# Editing an antibody Fv against the FKBP-type domain of trigger factor

The site poses a problem of mixed charge. An acidic loop carrying D14 and D17 lies near a strand, V51 to T55, that offers backbone hydrogen bonds, while K46, K57, R67 and R69 add positive charge. A binder has to accommodate all of these at once. The target is the FKBP-type PPIase domain of trigger factor from Chlorobaculum tepidum.

Target sequence: GDTVIGDVTKLDADGADIEGSKNENHHFNLEYLPADNPFRMALEGKKAGDVVDVTVKPKEEGGETNRFRIEIKEVKHLELP

Starting Fv: VH: DVQLQESGPSLVKPSQTLSLTCSVTGDAISVRMWSWIRKFPGNRLEYMGYVDYRGITAYNPSLKSRISITRDTSKNQYYLDLNSVTTEDTATYYCANGSGEYWGQGTLVTVSA VL: DIVLTQSPATLSVTPGNSVSLSCRASQSIGVNLHWYQQKSHESPRLLIKYADDLVSGIPSRFSGSGSGTDFTLSINSVETEDFGMYFCQQLENRLRTFGGGTKLEIK

Structure prediction before any mutation:
């Protein structure tokens, strides 16, 4: 699918949901992401109902690694009319 | 300095419930995630599940409704209950924190008639 | 389900030589891969977090690389204390599946 819709929650260092960080119904347009983008890599080939954890490394030294849990609600294939 | 130690029976009969305790010192269990992992004969590791700081659990589906992980924050302990055990549940059981940085020493549990 | 395949199952090496251990995931897991060492009669020891982040206190001769489906643990100049089992673990989902392990033994 070209677009993944899901709920995104930030994770703590142990991998538990950080309370209050949930962003519901976030849209991921995978075709607009580079092939090595961590969200694209995690979400390609997934289906509604899947739950995946994504790790995003810092681009600069000294930055923090962030982790997110994505609960996939819908996968849409966008076709031009 | 976080330390974990498993305790419980070393021998359990088939069909019984395997119950283990993990005692934690050096950190409050109420603020972290805690896991159970087991190692079968033949060196295969299986992640069994966790309980997080909110008390919410997640379990390996292969264990289905047989597994329960609970905690007692006043005792700084968390627990594994695995019901309806068979000889295939013979393993060394480890408690560990959610990140995998701290592990107990492990306890061998044999399921035998 | 995510399957992690570690190869080789056993690797024999003379101390001082370098080795690479492979972990292959059945589907992309990004960088969601930890490496553990487990020596006889010891608990697992976390070596590498998220494919390439060396854990504080682990000797610098250990390093990790890879992303997606193919991951490597490298040990430069193996020391006698390094012999034992090595496991990879995926952190992509809550199953946190382990690989089958590679036994590193003296040649």
């Amino acid at each position: 699918g070209d677009t993944v819709i899901g709920d995104v929650t930030k994770l703590d260092a142990d991998g538990a949901d950080i309370e209050g960080s949930k962003n519901e119904n976030h849209h991921f347009n995978l075709e607009y992401l580079p092939a090595d983008n961590p969200f694209r890599m995690a979400l390609e080939g997934k289906k509604a109902g899947d739950v995946v954890d994504v790790t995003v490394k810092p681009k600069e030294e000294g930055g923090e690694t962030n982790r997110f849990r994505i609960e996939i609600k819908e996968v849409k294939h966008l076709e031009l009319p | 300095d976080v330390q974990l130690q498993e305790s419980g029976p070393s021998l359990v009969k088939p069909s019984q419930t395997l119950s283990l305790t993990c005692s934690v010192t050096g950190d409050a269990i109420s603020v972290r995630m805690w896991s159970w992992i087991r190692k079968f004969p033949g060196n295969r590791l299986e992640y069994m599940g966790y309980v997080d700081y909110r008390g919410i659990t997640a379990y390996n589906p292969s264990l289905k409704s047989r597994i329960s992980i609970t905690r007692d924050t006043s005792k700084n302990q968390y627990y594994l209950d695995l019901n309806s055990v068979t000889t295939e549940d013979t393993a060394t059981y480890y408690c560990a924190n959610g990140s995998g940085e701290y592990w107990g020493q492990g306890t061998l549990v044999t399921v035998s008639a | 389900d995510i399957v992690l395949t570690q190869s080789p199952a056993t690797l024999s090496v003379t101390p001082g030589n370098s080795v690479s251990l492979s972990c292959r995931a059945s589907q992309s897991i990004g960088v969601n891969l930890h490496w553990y060492q487990q020596k006889s009669h010891e608990s697992p020891r976390l070596l590498i977090k998220y494919a390439d982040d060396l854990v504080s206190g682990i000797p610098s001769r250990f390093s990790g690389s890879g992303s997606g489906t193919d991951f490597t643990l490298s040990i430069n100049s193996v020391e006698t204390e390094d012999f034992g089992m090595y496991f990879c673990q995926q952190l992509e989902n809550r199953l946190r599946t382990f690989g089958g392990g590679t036994k590193l033994e003296i040649k």

Residues are numbered sequentially along each chain, not by an antibody scheme. All structures and effects on binding here are computed predictions, not laboratory measurements. Each variant is compared with the parent sequence, meaning the best design up to that point.

## Heavy-chain M33→I and light-chain E92→A

The predicted verdict on this pair is destabilizing for binding. In CDR-H1, isoleucine keeps methionine's backbone hydrogen bond to target D14 and its packing against D14, G15 and A16. In CDR-L3, alanine gives up a salt bridge to target K46 and contact with V52, retaining the backbone bond to target D53. Contacts around the acidic loop also rearrange, and this variant alone cannot assign the cost to either edit.

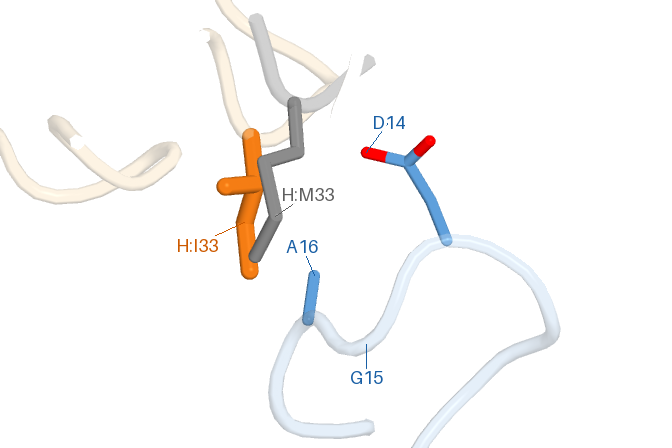
Heavy-chain M33→I beside target D14, G15 and A16, with the old side chain gray, the new one orange and target residues blue. Here and below, any dashes link polar atoms that lie close in one sampled model; only those that persist from model to model count as bonds in the text.

## Heavy-chain M33→R and light-chain E92→T

This variant's modelled affinity is lower than that of the parent sequence. Arginine might seem suited to an acidic loop, but it forms no salt bridge. It touches only target G15, bonding to its backbone, where methionine spans three residues. Threonine preserves the contacts with target V52 and D53 but loses K46. Poorer coverage of the loop may contribute.

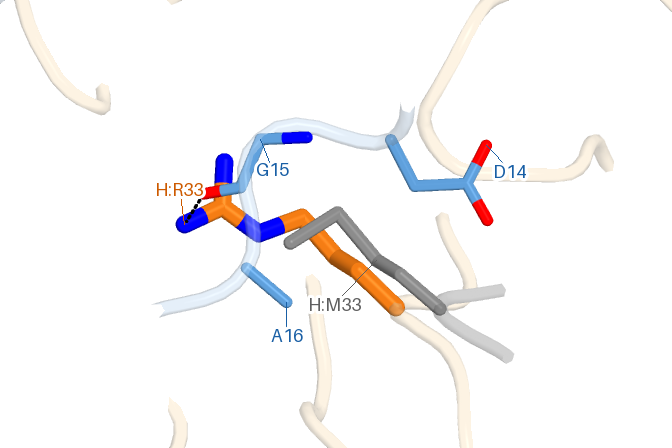
Heavy-chain M33→R with target D14, G15 and A16.

## Light-chain N32→R and Y50→G

Carrying these edits, the binder is predicted to be severely impaired, and it has no reliable placement on the target. In the parent sequence, light-chain N32 in CDR-L1 hydrogen-bonds to target T55 and the D53 backbone. Light-chain Y50 in CDR-L2 rests against target T55 and R67 and makes a backbone bond to K57. Glycine removes that aromatic surface, while arginine brings bulk and positive charge to a basic neighborhood. Either could be damaging.

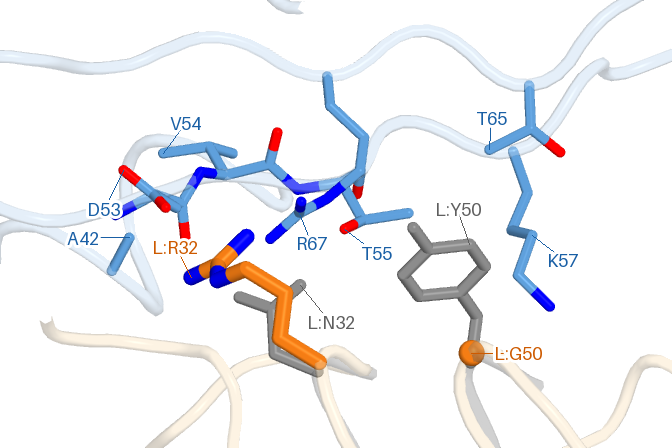
Light-chain N32→R and Y50→G laid onto the earlier design's pose, near target D53, T55, K57 and R67.

## Light-chain G30→Y and R94→N

The computed verdict is strongly destabilizing, with no trustworthy pose. Light-chain G30 only grazes target M41, and there may be no room for a ring. Asparagine at light-chain 94 would remove a positive charge close to target R69, but also the long side chain that lies against it. Without a dependable structure, both explanations remain guesses.

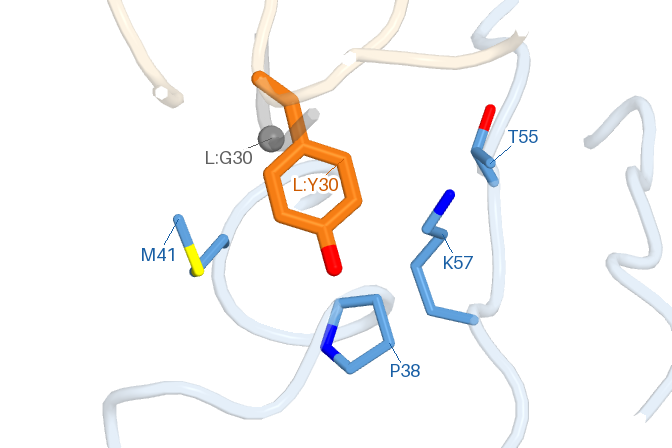
Light-chain G30→Y with target P38, M41, T55 and K57.

## Heavy-chain R54→I and light-chain N32→D

Predicted affinity falls far below that of the parent sequence. Heavy-chain R54 in CDR-H2 lies against target D17 and forms a salt bridge with it, whereas isoleucine finds no stable contact. The new light-chain aspartate keeps the bond to target T55 and gains a salt bridge to R67, but cannot donate a hydrogen bond to the target D53 backbone. The new charge pair apparently does not cover the losses.

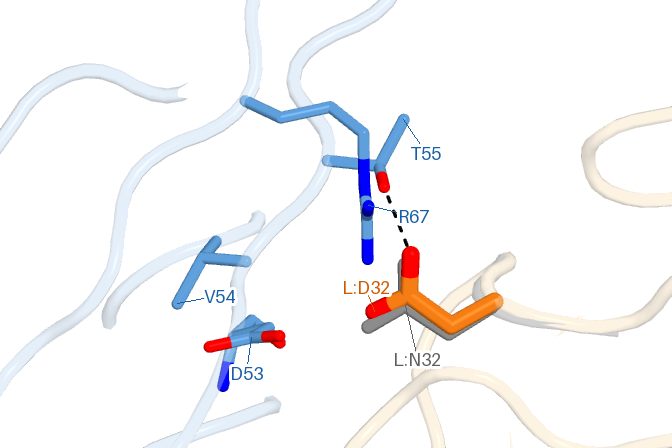
Light-chain N32→D with target D53, V54, T55 and R67.

## Light-chain S28→T and D52→L

With this pair, modelled binding is badly impaired and the pose becomes uncertain. Light-chain S28 originally hydrogen-bonds to the backbone of target M41, in a helix, and light-chain D52 pairs with target K57. Threonine retains a hydroxyl but adds a branch, while leucine cannot answer the lysine's charge. Losing that salt bridge is a plausible cause, though not an isolated one.

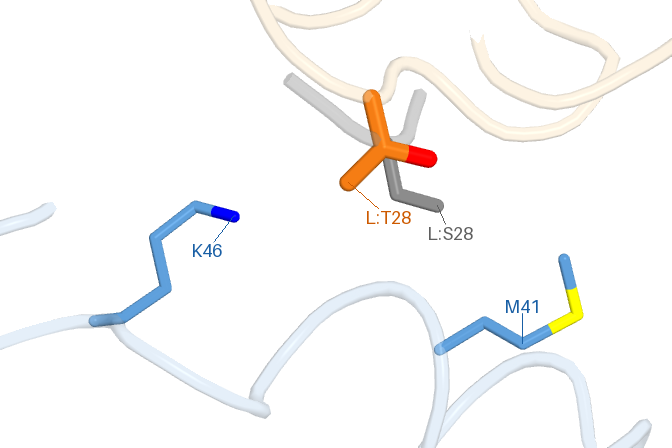
Light-chain S28→T with target M41 and K46.

## Light-chain D53→P and L91→R

The prediction for these edits is destabilizing. Proline in CDR-L2 replaces a second salt bridge to target K57 with simple packing. Arginine in CDR-L3 keeps leucine's backbone bond to target R67 and adds no contact. The variant thus removes negative charge and adds positive charge opposite a basic surface, which may explain the result.

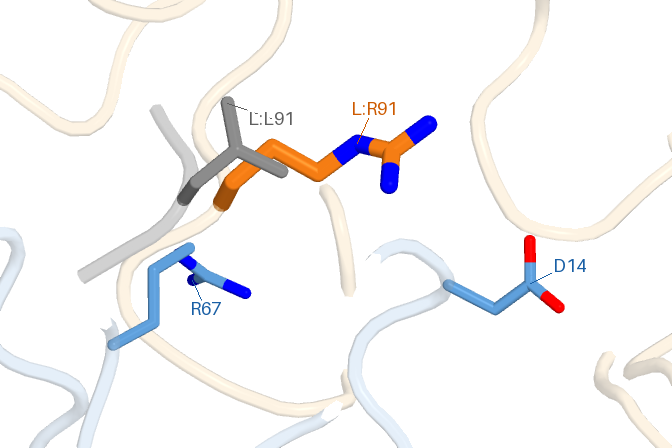
Light-chain L91→R with target D14 and R67.

## Light-chain E92→A

On its own, this edit gives higher predicted affinity than the parent sequence. The salt bridge to target K46 and the packing against V52 disappear, leaving the backbone-to-backbone bond with target D53. Lost contacts do not explain a gain, although glutamate may be costly to desolvate beside this strand. The result also points to heavy-chain M33→I as the liability in the first variant. Light-chain A92 is carried forward.

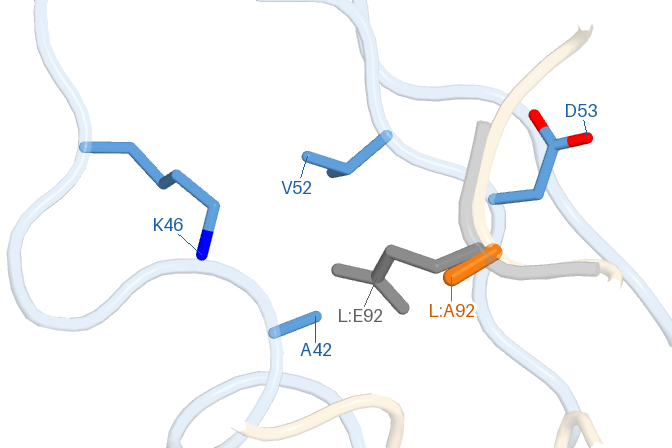
Light-chain E92→A with target A42, K46, V52 and D53.

## Light-chain D52→E and D53→S

Carrying both edits, the binder is impaired in predicted binding. Glutamate preserves the salt bridge from light-chain 52 to target K57, but serine hardly reaches the lysine. As in the proline variant, one of two acidic partners is gone. That suggests K57 is best served by both, though the longer glutamate could also be at fault.

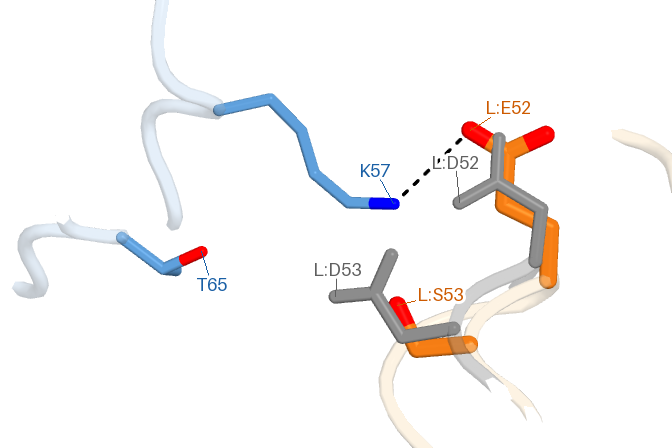
Light-chain D52→E and D53→S with target K57 and T65.

## Heavy-chain Y53→I and light-chain N32→S

The modelled verdict is stabilizing for binding. In CDR-H2, tyrosine lies against target A16 and bonds to the backbone of D17 and E19, while isoleucine merely brushes D17. Light-chain N32, which in the current parent sequence bonds to target T55, R67 and the D53 backbone, gives way to a serine that bonds only to T55. Elsewhere, heavy-chain N97 gains a hydrogen bond to target D14, and some CDR-H2 packing is lost. Better fit may outweigh the missing contacts. Both edits enter the parent sequence.

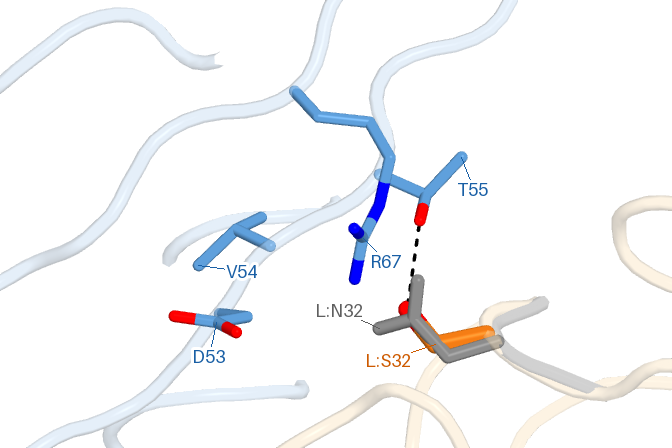
Light-chain N32→S with target D53, V54, T55 and R67.

## Light-chain S32→N

This reversal has far lower computed affinity than the parent sequence. Asparagine recovers its bonds to target R67 and the D53 backbone alongside T55, so the contacts alone would suggest the opposite. The comparison isolates serine as valuable in this background, perhaps because a smaller residue lets the light chain settle against the strand. It gives no evidence that heavy-chain I53 helps.

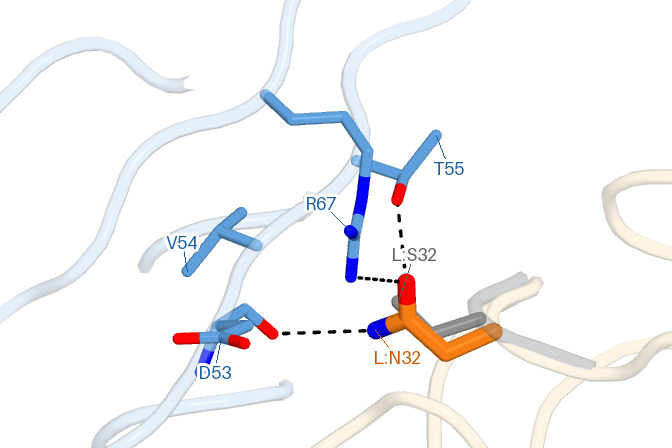
Light-chain S32→N with target D53, V54, T55 and R67.

## Heavy-chain N97→M and light-chain A92→L

With these edits, the binder is predicted to be impaired. Methionine in CDR-H3 loses asparagine's hydrogen bond to target D14 and scarcely contacts it. Leucine keeps the backbone bond to target D53 and adds packing against A42 and V52, while light-chain S32 also reaches the target D53 backbone. Either the lost polar partner or the added bulk could outweigh those gains.

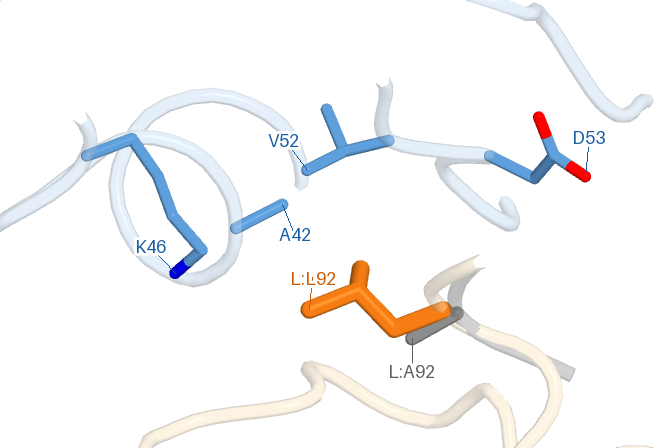
Light-chain A92→L with target A42, K46, V52 and D53.

## Heavy-chain S99→T and light-chain Y50→W

The predicted verdict is roughly neutral. Threonine in CDR-H3 exchanges a backbone bond to target D14 for packing. Tryptophan retains tyrosine's contacts with target T55, T65 and R67 and its backbone bond to K57, and now also lies against that lysine. Hydrogen bonds from heavy-chain N97 to target D14 and light-chain Q27 to target K46 disappear. A larger ring seems tolerated, though opposing effects may cancel. The parent sequence stays unchanged.

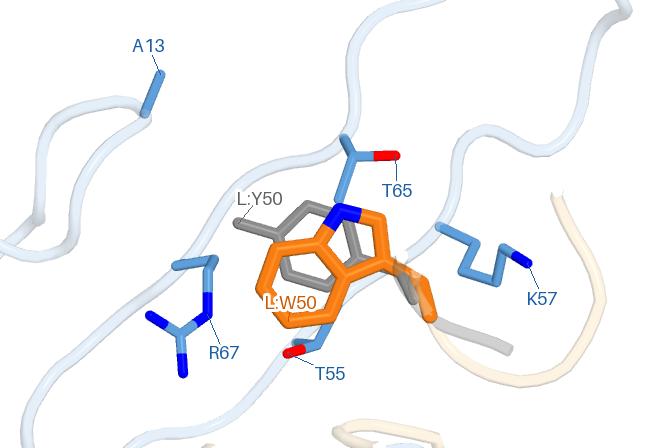
Light-chain Y50→W with target A13, T55, K57, T65 and R67.

## Heavy-chain N97→D and light-chain S28→G

Modelled affinity is much lower than for the parent sequence. Aspartate replaces a hydrogen bond to target D14 with a neighboring negative charge. Glycine loses serine's bond to the target M41 backbone, and its own backbone bonds to K46 instead. Repulsion is a likely contributor, but a looser CDR-L1 could matter too.

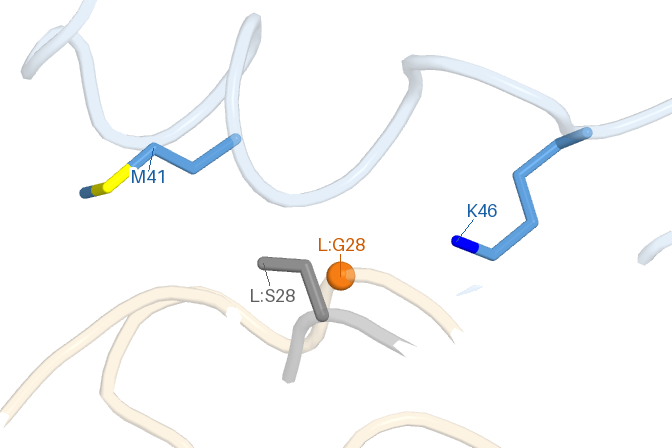
Light-chain S28→G with target M41 and K46.

## Light-chain V31→I

One added methylene leaves the binder impaired in computed binding. Valine and isoleucine both sit against target T55 and K57, so the contacts do not explain the difference. Valine may already fill the available space.

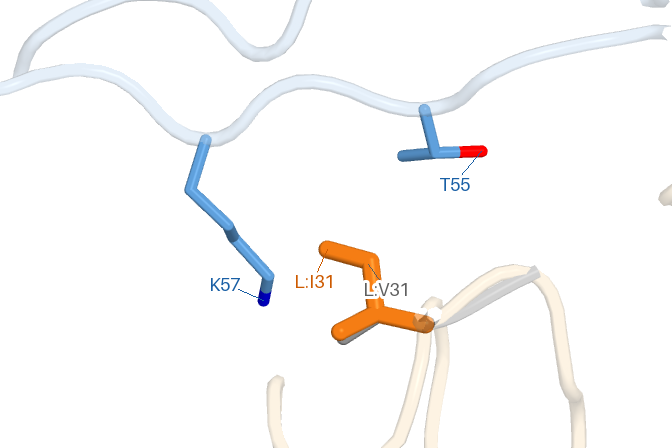
Light-chain V31→I with target T55 and K57.

## Light-chain D52→R

This charge reversal is predicted to be destabilizing. Arginine lies against target K57, but puts a positive charge where aspartate forms a salt bridge. As a single edit, it supports the inference that this lysine prefers an acidic neighbor.

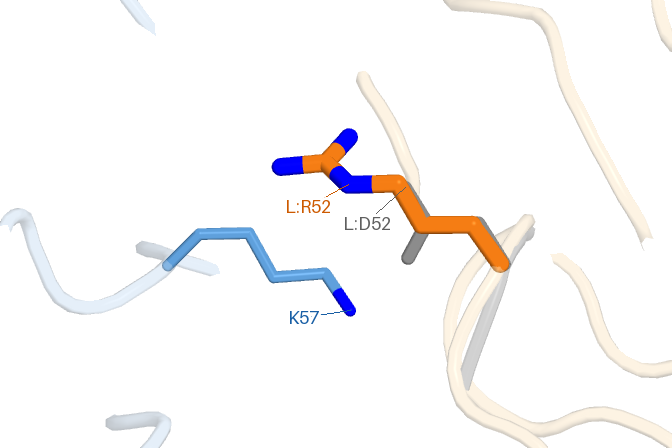
Light-chain D52→R with target K57.

## Light-chain S32→F

Predicted affinity drops far below that of the parent sequence, and no dependable pose emerges. Phenylalanine cannot make serine's hydrogen bond to target T55 and needs much more room. Crowding would fit every larger residue tried here, although arginine and aspartate appear only alongside other edits.

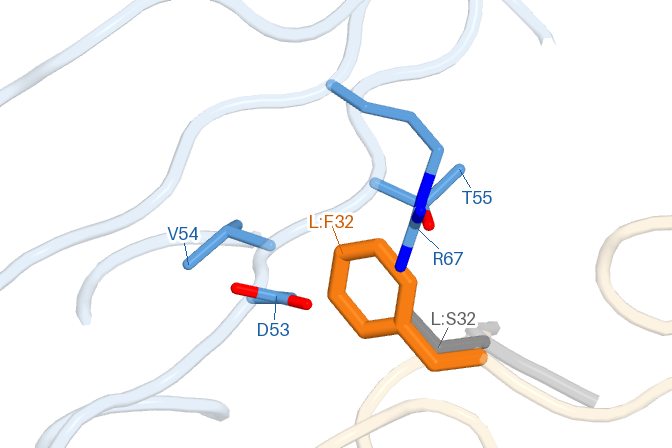
Light-chain S32→F laid onto the earlier design's pose, near target D53, V54, T55 and R67.

## The resulting design

The best design overall carries heavy-chain Y53→I with light-chain N32→S and E92→A. Its predicted binding is far better than that of the starting Fv, and its interface is modelled with confidence.

Final Fv: VH: DVQLQESGPSLVKPSQTLSLTCSVTGDAISVRMWSWIRKFPGNRLEYMGYVDIRGITAYNPSLKSRISITRDTSKNQYYLDLNSVTTEDTATYYCANGSGEYWGQGTLVTVSA VL: DIVLTQSPATLSVTPGNSVSLSCRASQSIGVSLHWYQQKSHESPRLLIKYADDLVSGIPSRFSGSGSGTDFTLSINSVETEDFGMYFCQQLANRLRTFGGGTKLEIK

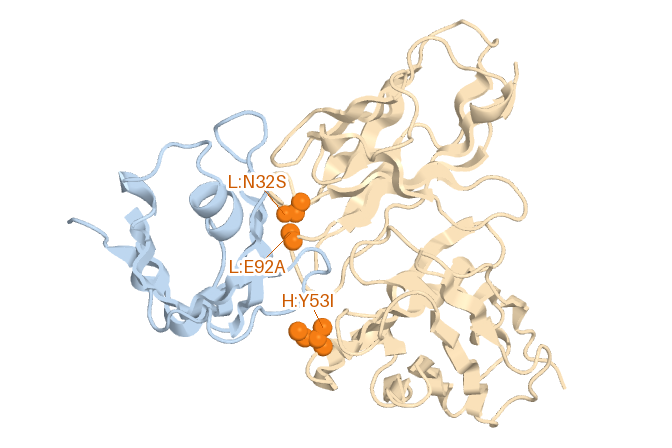
The final complex, with the target pale blue, the binder pale orange and side chains that differ from the start as orange spheres.

## What this target wants from a binder

At the acidic loop, the predictions favor heavy-chain R32 and R54 as partners for target D14 and D17, with unbranched M33 lying across target D14 to A16. Heavy-chain N97 and the S99 backbone add hydrogen bonds to target D14. Acidic or nonpolar replacements for N97 look unpromising, though these, like the M33 and R54 replacements, are seen only in pairs.

Along the target strand, the predictions favor small side chains, and single edits support this: serine at light-chain 32 for target T55, alanine at light-chain 92 with its backbone bonded to target D53, and valine over isoleucine at light-chain 31.

Around target K57, they favor aspartates at light-chain 52 and 53, with an aromatic residue at light-chain 50 covering target T55, T65 and R67. Light-chain S28 secures the edge of the site at the target M41 backbone.

The modelled results argue against bulk at light-chain 32, positive charge facing target K57, and choosing residues for their contacts alone, since both improving variants give contacts up.